Editing a minibinder against a Gemmatimonas protein

The target is a carboxypeptidase regulatory-like domain-containing protein from Gemmatimonas, possibly a single domain of it.

Target sequence: MSATDSSGGSQDYFARIRGTVTRADGASTARAGIGVSCTGSDDQPFGVTADADANGRFEVDLNIPPVFRPLEGPVFACRVLTPYNGLPLVEKTVVIPVGTGTRPVTEVALVIP

Starting binder sequence: MIEIPEEISLKELLKILREYDVEPFFQPLVSEEDIEEGYEKFLYWKKALGAKEAKFYRVKIDGREYKVLIFFR

All structures and outcomes here are computed predictions, and no affinity has been measured.

The first step makes the binder edits K47E/E65I, in helix 2 and strand 3, where neither original residue holds a steady contact with the target. The pair is predicted to be beneficial, and this design becomes the incumbent, the best so far and the base for further edits. The new side chains make no lasting contact either, and binder F26 leaves target M1, so the contacts do not explain the gain.

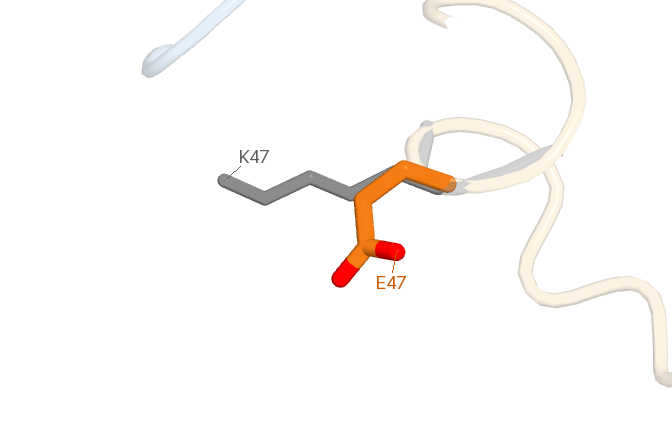
The K47E site, with no target residue near enough to draw; close-ups show old side chains in gray, new ones in orange and target residues in blue. The close-ups each come from a single predicted structure, whose polar contacts are dashed; the text follows the consensus of the predictions, so the two can differ.

Next comes E37P/Y44H, both in helix 2. Binder E37 lies near the like-charged target D51, and Y44 rests against target N85. The design ranks lower. Neither replacement engages the target. Any relief from repulsion may be outweighed by the lost tyrosine packing or by proline's disturbance of the helix.

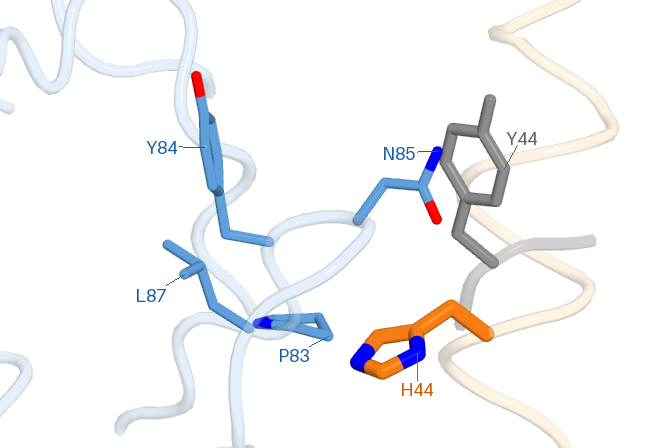
Y44H beside target P83, Y84, N85 and L87.

In F25M/K41W, the strand 1 phenylalanine covers target G35, S37, G47, V48 and T49, while the helix 2 lysine forms a salt bridge with target D51. The result is a much poorer predicted binder. The pose shifts, M25 retains only G47 and V48, and W41 trades the salt bridge for packing on target G33, T49 and P83. Glycines leave a sheet's surface exposed, and a flat ring probably covers it better than a flexible chain.

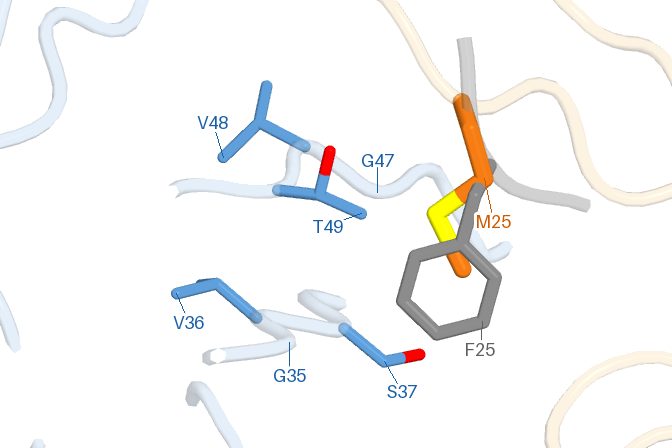
F25M with target G35, V36, S37, G47, V48 and T49.

E23M/L49Y alters a strand 1 glutamate that hydrogen-bonds to target S37 and pairs with target R79, along with a helix 2 leucine lying on target L81 and L89. This is computed to be strongly unfavorable. M23 still touches S37 but makes neither polar bond, and Y49 only grazes R79 and L89. Both the lost charge pair and the poorer hydrophobic fit could contribute.

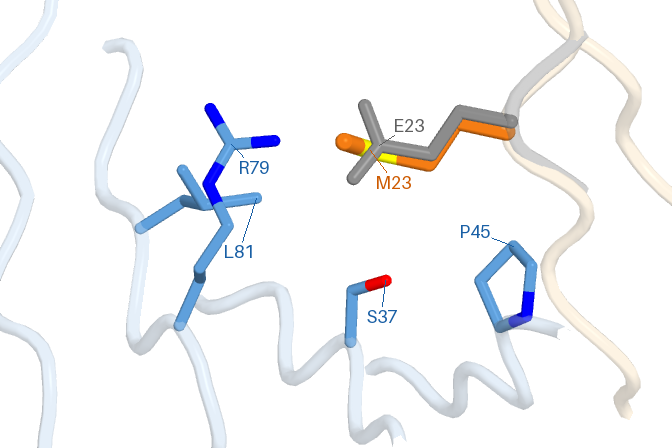
E23M among target S37, P45, R79 and L81.

L10I/L49W changes the same leucine and another in helix 1, which nestles against target P65, V67 and F68. The design ranks far lower. I10 keeps all those partners, whereas W49 keeps L81 but loses L89, and a new hydrogen bond from binder Y44 to the target N85 backbone does not compensate. As with tyrosine, a large ring may fit position 49 poorly, though isoleucine could also weaken helix 1.

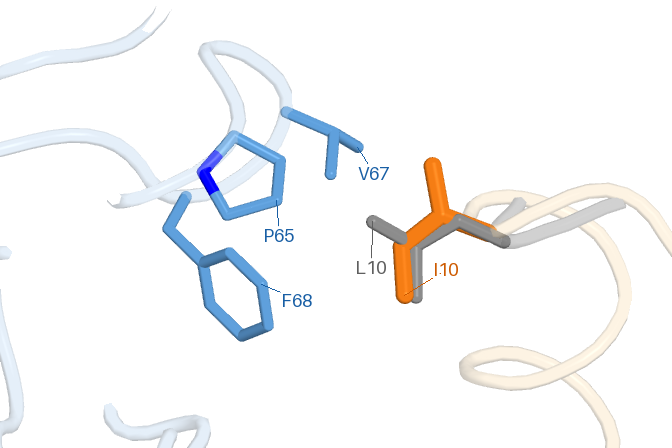
L10I against target P65, V67 and F68.

The next step, P24E/Q27Y, falls in strand 1. Binder P24 touches target P45 and shares a backbone hydrogen bond with target G47, while Q27 hydrogen-bonds to target T49. The edits are predicted to be deleterious. In a shifted pose, E24 loses the backbone bond and merely brushes S37 and P45, and Y27 finds no steady partner. The pairing between binder and target strands appears to loosen.

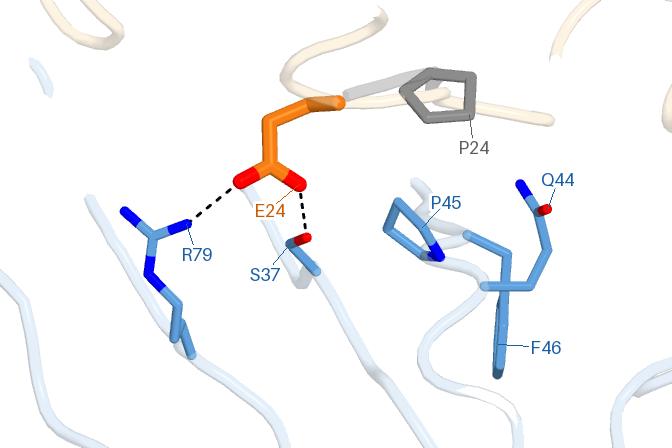
P24E near target S37, Q44, P45, F46 and R79.

R18A/F25W replaces a helix 1 arginine in faint contact with target Q44, and the phenylalanine on the glycine-rich patch. It is predicted to destabilize the complex. A18 makes no contact, and W25 reaches target L81 but gives up V48. The pose moves, drawing binder L10 off target V67 and F68. The larger ring may fit only by displacing the binder.

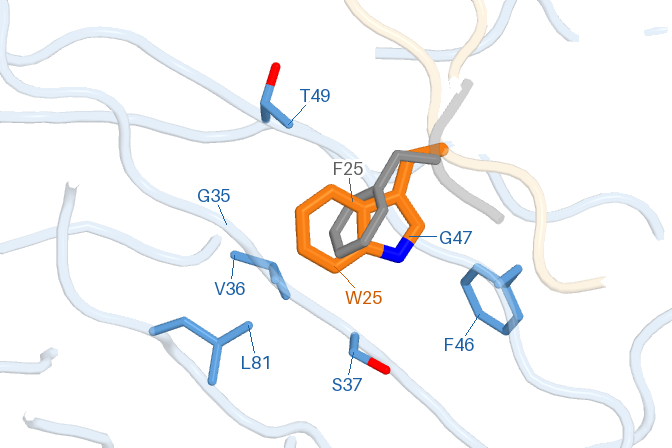
F25W with target G35, V36, S37, F46, G47, T49 and L81.

L14T/F25Q makes that ring position polar, together with a helix 1 leucine that contacts target Q44, V67 and F68. This design ranks below the incumbent. T14 hydrogen-bonds to Q44, and Q25 to S37 and the G47 backbone, but the pose changes and binder P24 loses its own bond to G47. The new hydrogen bonds seem a poor exchange for nonpolar coverage.

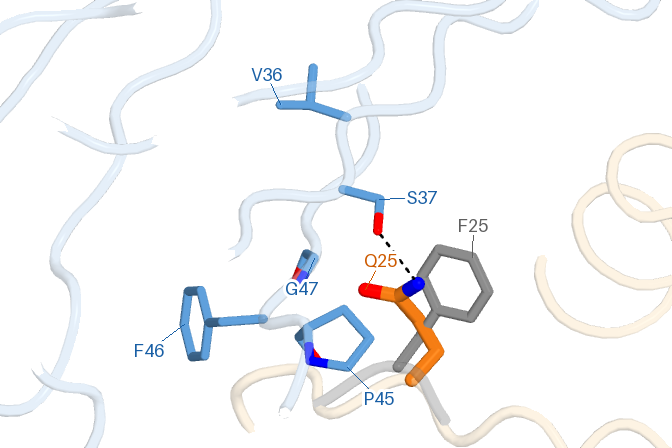
F25Q with target V36, S37, P45, F46 and G47, the old binder superimposed on the new pose.

L14R/E36K changes the same leucine and a helix 2 glutamate with no target partner. The outcome is computed to be unfavorable. K36 stays free, while R14 keeps the leucine's neighbors and adds a salt bridge to target D42 and hydrogen bonds to Q44 and the V67 backbone. Binder E37 also pairs with target R31. These richer contacts do not account for the decline, though partly burying a charge may be costly.

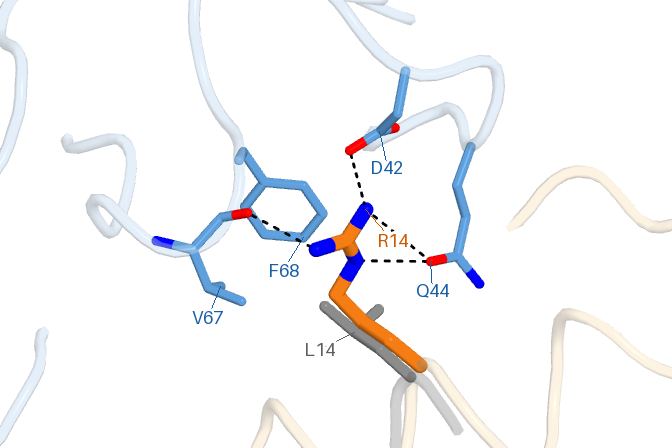
L14R beside target D42, Q44, V67 and F68.

L14K/W45F combines another edit at that leucine with one at the helix 2 tryptophan, which spans target G33, I34, G35, T49, L81 and P83. The design ranks far lower. K14 behaves much like arginine, pairing with D42. F45 loses G33 and L81, and binder L49 also leaves L81, suggesting that the smaller ring underfills this broad site.

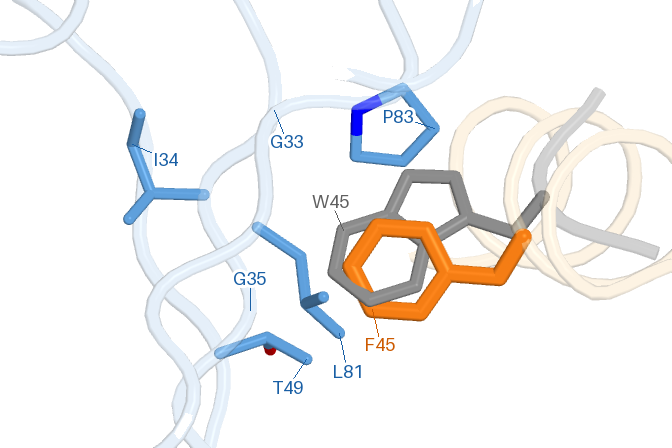
W45F over target G33, I34, G35, T49, L81 and P83.

E37Q/K41P edits the helix 2 residues near target D51, the like-charged glutamate and the salt-bridging lysine. It yields a poorer predicted binder. Neither new residue contacts the target. Removing E37 again brings no net gain, here perhaps because proline both erases the salt bridge and strains the helix.

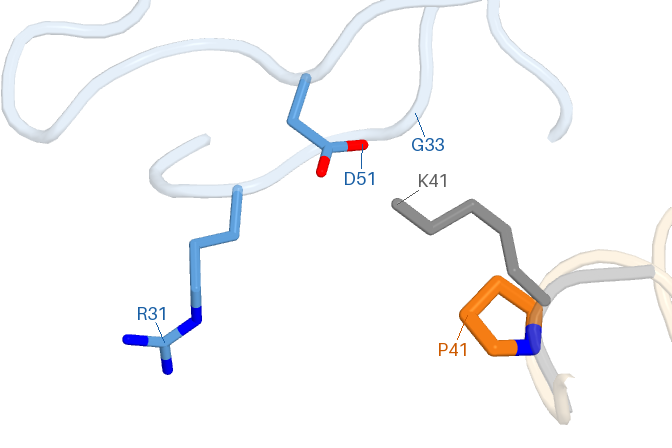
K41P near target R31, G33 and D51.

In Q27M/A51S, the glutamine touches and hydrogen-bonds to target T49, and the loop alanine has no partner. The pair is predicted to be deleterious. S51 remains free, and M27 keeps the packing without the hydrogen bond. Tyrosine also lost that bond, so it may matter in this pose.

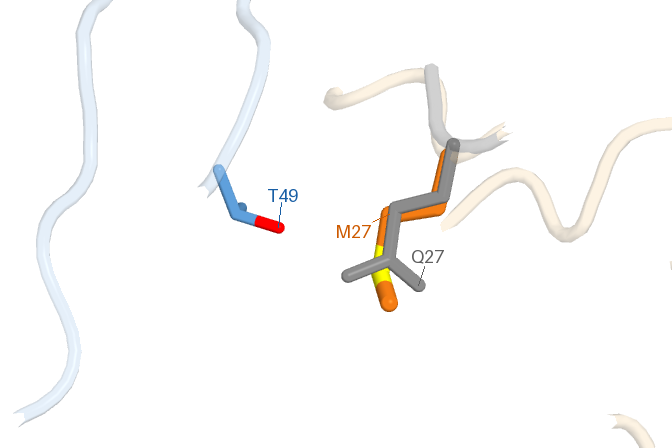
Q27M next to target T49.

R64K/K67I changes two strand 3 residues, neither in steady contact with the target. The design ranks far higher and becomes the incumbent, retaining K47E/E65I. K64 forms a salt bridge with target D12, while I67 makes no contact. The pose shifts: binder L10 leaves target P65, V67 and F68, L17 settles on target Q44 and F68, and R18 hydrogen-bonds to Q44. This reseating of helix 1 may underlie the gain, and isoleucine's preference for strands may help, but neither edit can be credited alone.

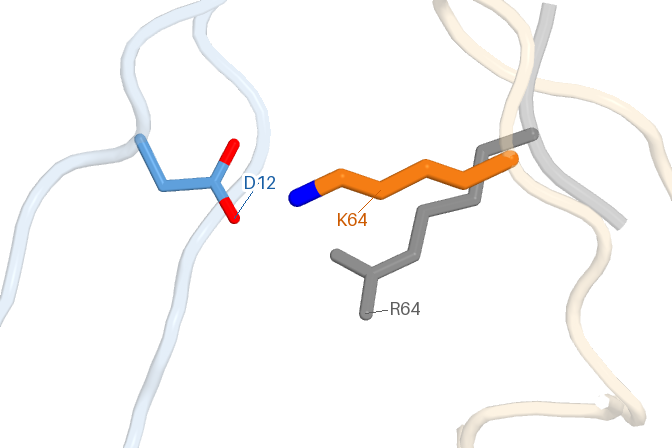
R64K and target D12, the old binder superimposed on the new pose.

On this incumbent, F25N/W45F alters the ring lying on target G35, G47, V48 and T49 and the tryptophan spanning the adjoining patch out to L81 and P83. The edits are computed to be strongly unfavorable. No reliable pose emerges, so new contacts cannot be assigned. Shrinking both aromatics probably removes too much of the interface core.

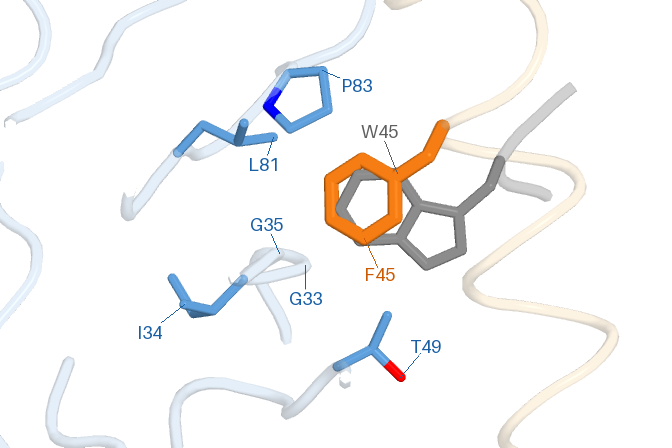
The W45F site with target G33, I34, G35, T49, L81 and P83.

E23D/D62R shortens the glutamate paired with target R79 and replaces a loop aspartate that skims target P65 and P66. It is predicted to be neutral, and the incumbent stays. D23 preserves the salt bridge. R62 lies against P66, hydrogen-bonds to the target S10 backbone and pairs with D12, but binder K64 loses D12 and K41 loses a hydrogen bond to target T49. The gains and losses plausibly cancel.

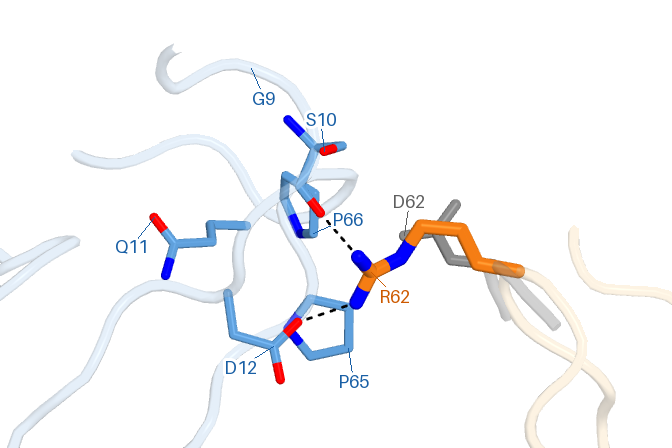
D62R among target G9, S10, Q11, D12, P65 and P66.

P24A/I61R replaces the proline that meets target P45 and G47, and a strand 2 isoleucine resting on target P65. The design ranks lower. A24 keeps the backbone bond to G47 but loses P45, R61 still touches P65, and binder K64 parts from D12. Both replacements of P24 weaken the contact with P45, hinting that the proline ring is useful there.

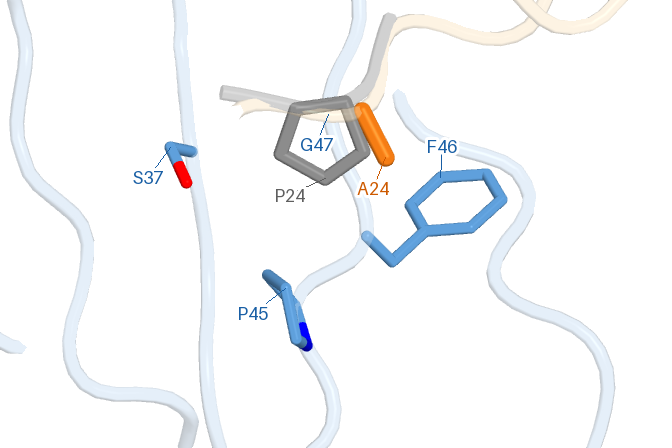
P24A with target S37, P45, F46 and G47.

In L17I/Y44R, the helix 1 leucine sits against target Q44, P45 and F68, and the tyrosine now lies on target G33 and hydrogen-bonds to its backbone. The edits are predicted to destabilize the complex greatly. I17 keeps only P45, binder R18 loses its bond to Q44, and R44 exchanges G33 for a salt bridge with target D51. That charge pair seems unable to replace the lost packing.

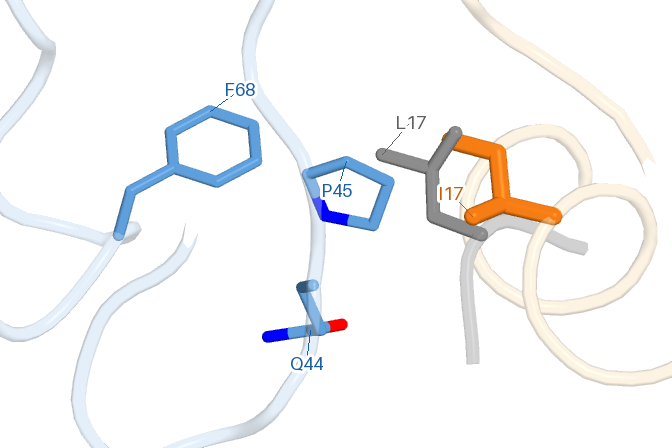
L17I beside target Q44, P45 and F68.

L17V/R18H changes that leucine and the neighboring arginine, which touches and hydrogen-bonds to target Q44. The result is a much poorer predicted binder. V17 retains only P45, and H18 has no steady partner. Like isoleucine, valine branches close to the backbone and probably cannot match leucine's reach toward Q44 and F68.

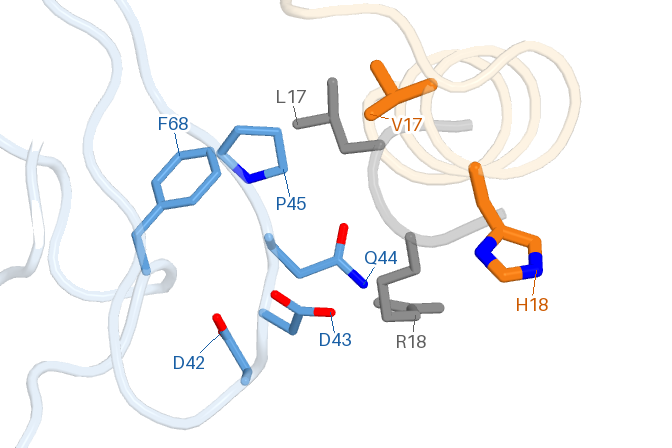
L17V/R18H with target D42, D43, Q44, P45 and F68.

The best design overall carries K47E/R64K/E65I/K67I. It ranks far above the start, and its interface is predicted with confidence.

Final binder sequence: MIEIPEEISLKELLKILREYDVEPFFQPLVSEEDIEEGYEKFLYWKEALGAKEAKFYRVKIDGKIYIVLIFFR

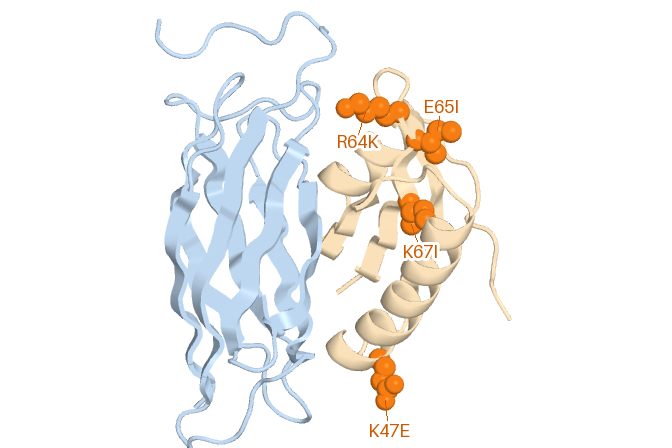
The final complex, with the target in pale blue, the binder in pale orange and side chains that differ from the start as orange spheres.

Because every step pairs two edits, preferences at single positions remain inferences. The predictions favor a binder whose P24 and F26 form backbone hydrogen bonds with target G47, with phenylalanine at 25 and tryptophan at 45 covering the sheet around target G35 and T49. They favor leucines at binder 14 and 17 against target Q44 and F68, arginine at 18 reaching Q44, tyrosine at 44 over target G33 and leucine at 49 against target L89. At the rim, the best design has an acid at 23 facing target R79, where aspartate also appears tolerated, lysine at 41 bonding to target T49 and lysine at 64 facing target D12.

The predictions disfavor resizing the central aromatics, polar or charged residues at 14, beta-branched residues at 17, large rings at 49 and prolines within helix 2. Extra salt bridges and hydrogen bonds are not predicted to repay lost packing on this target, while positions with no direct contact, especially in strand 3, can accompany substantial predicted gains.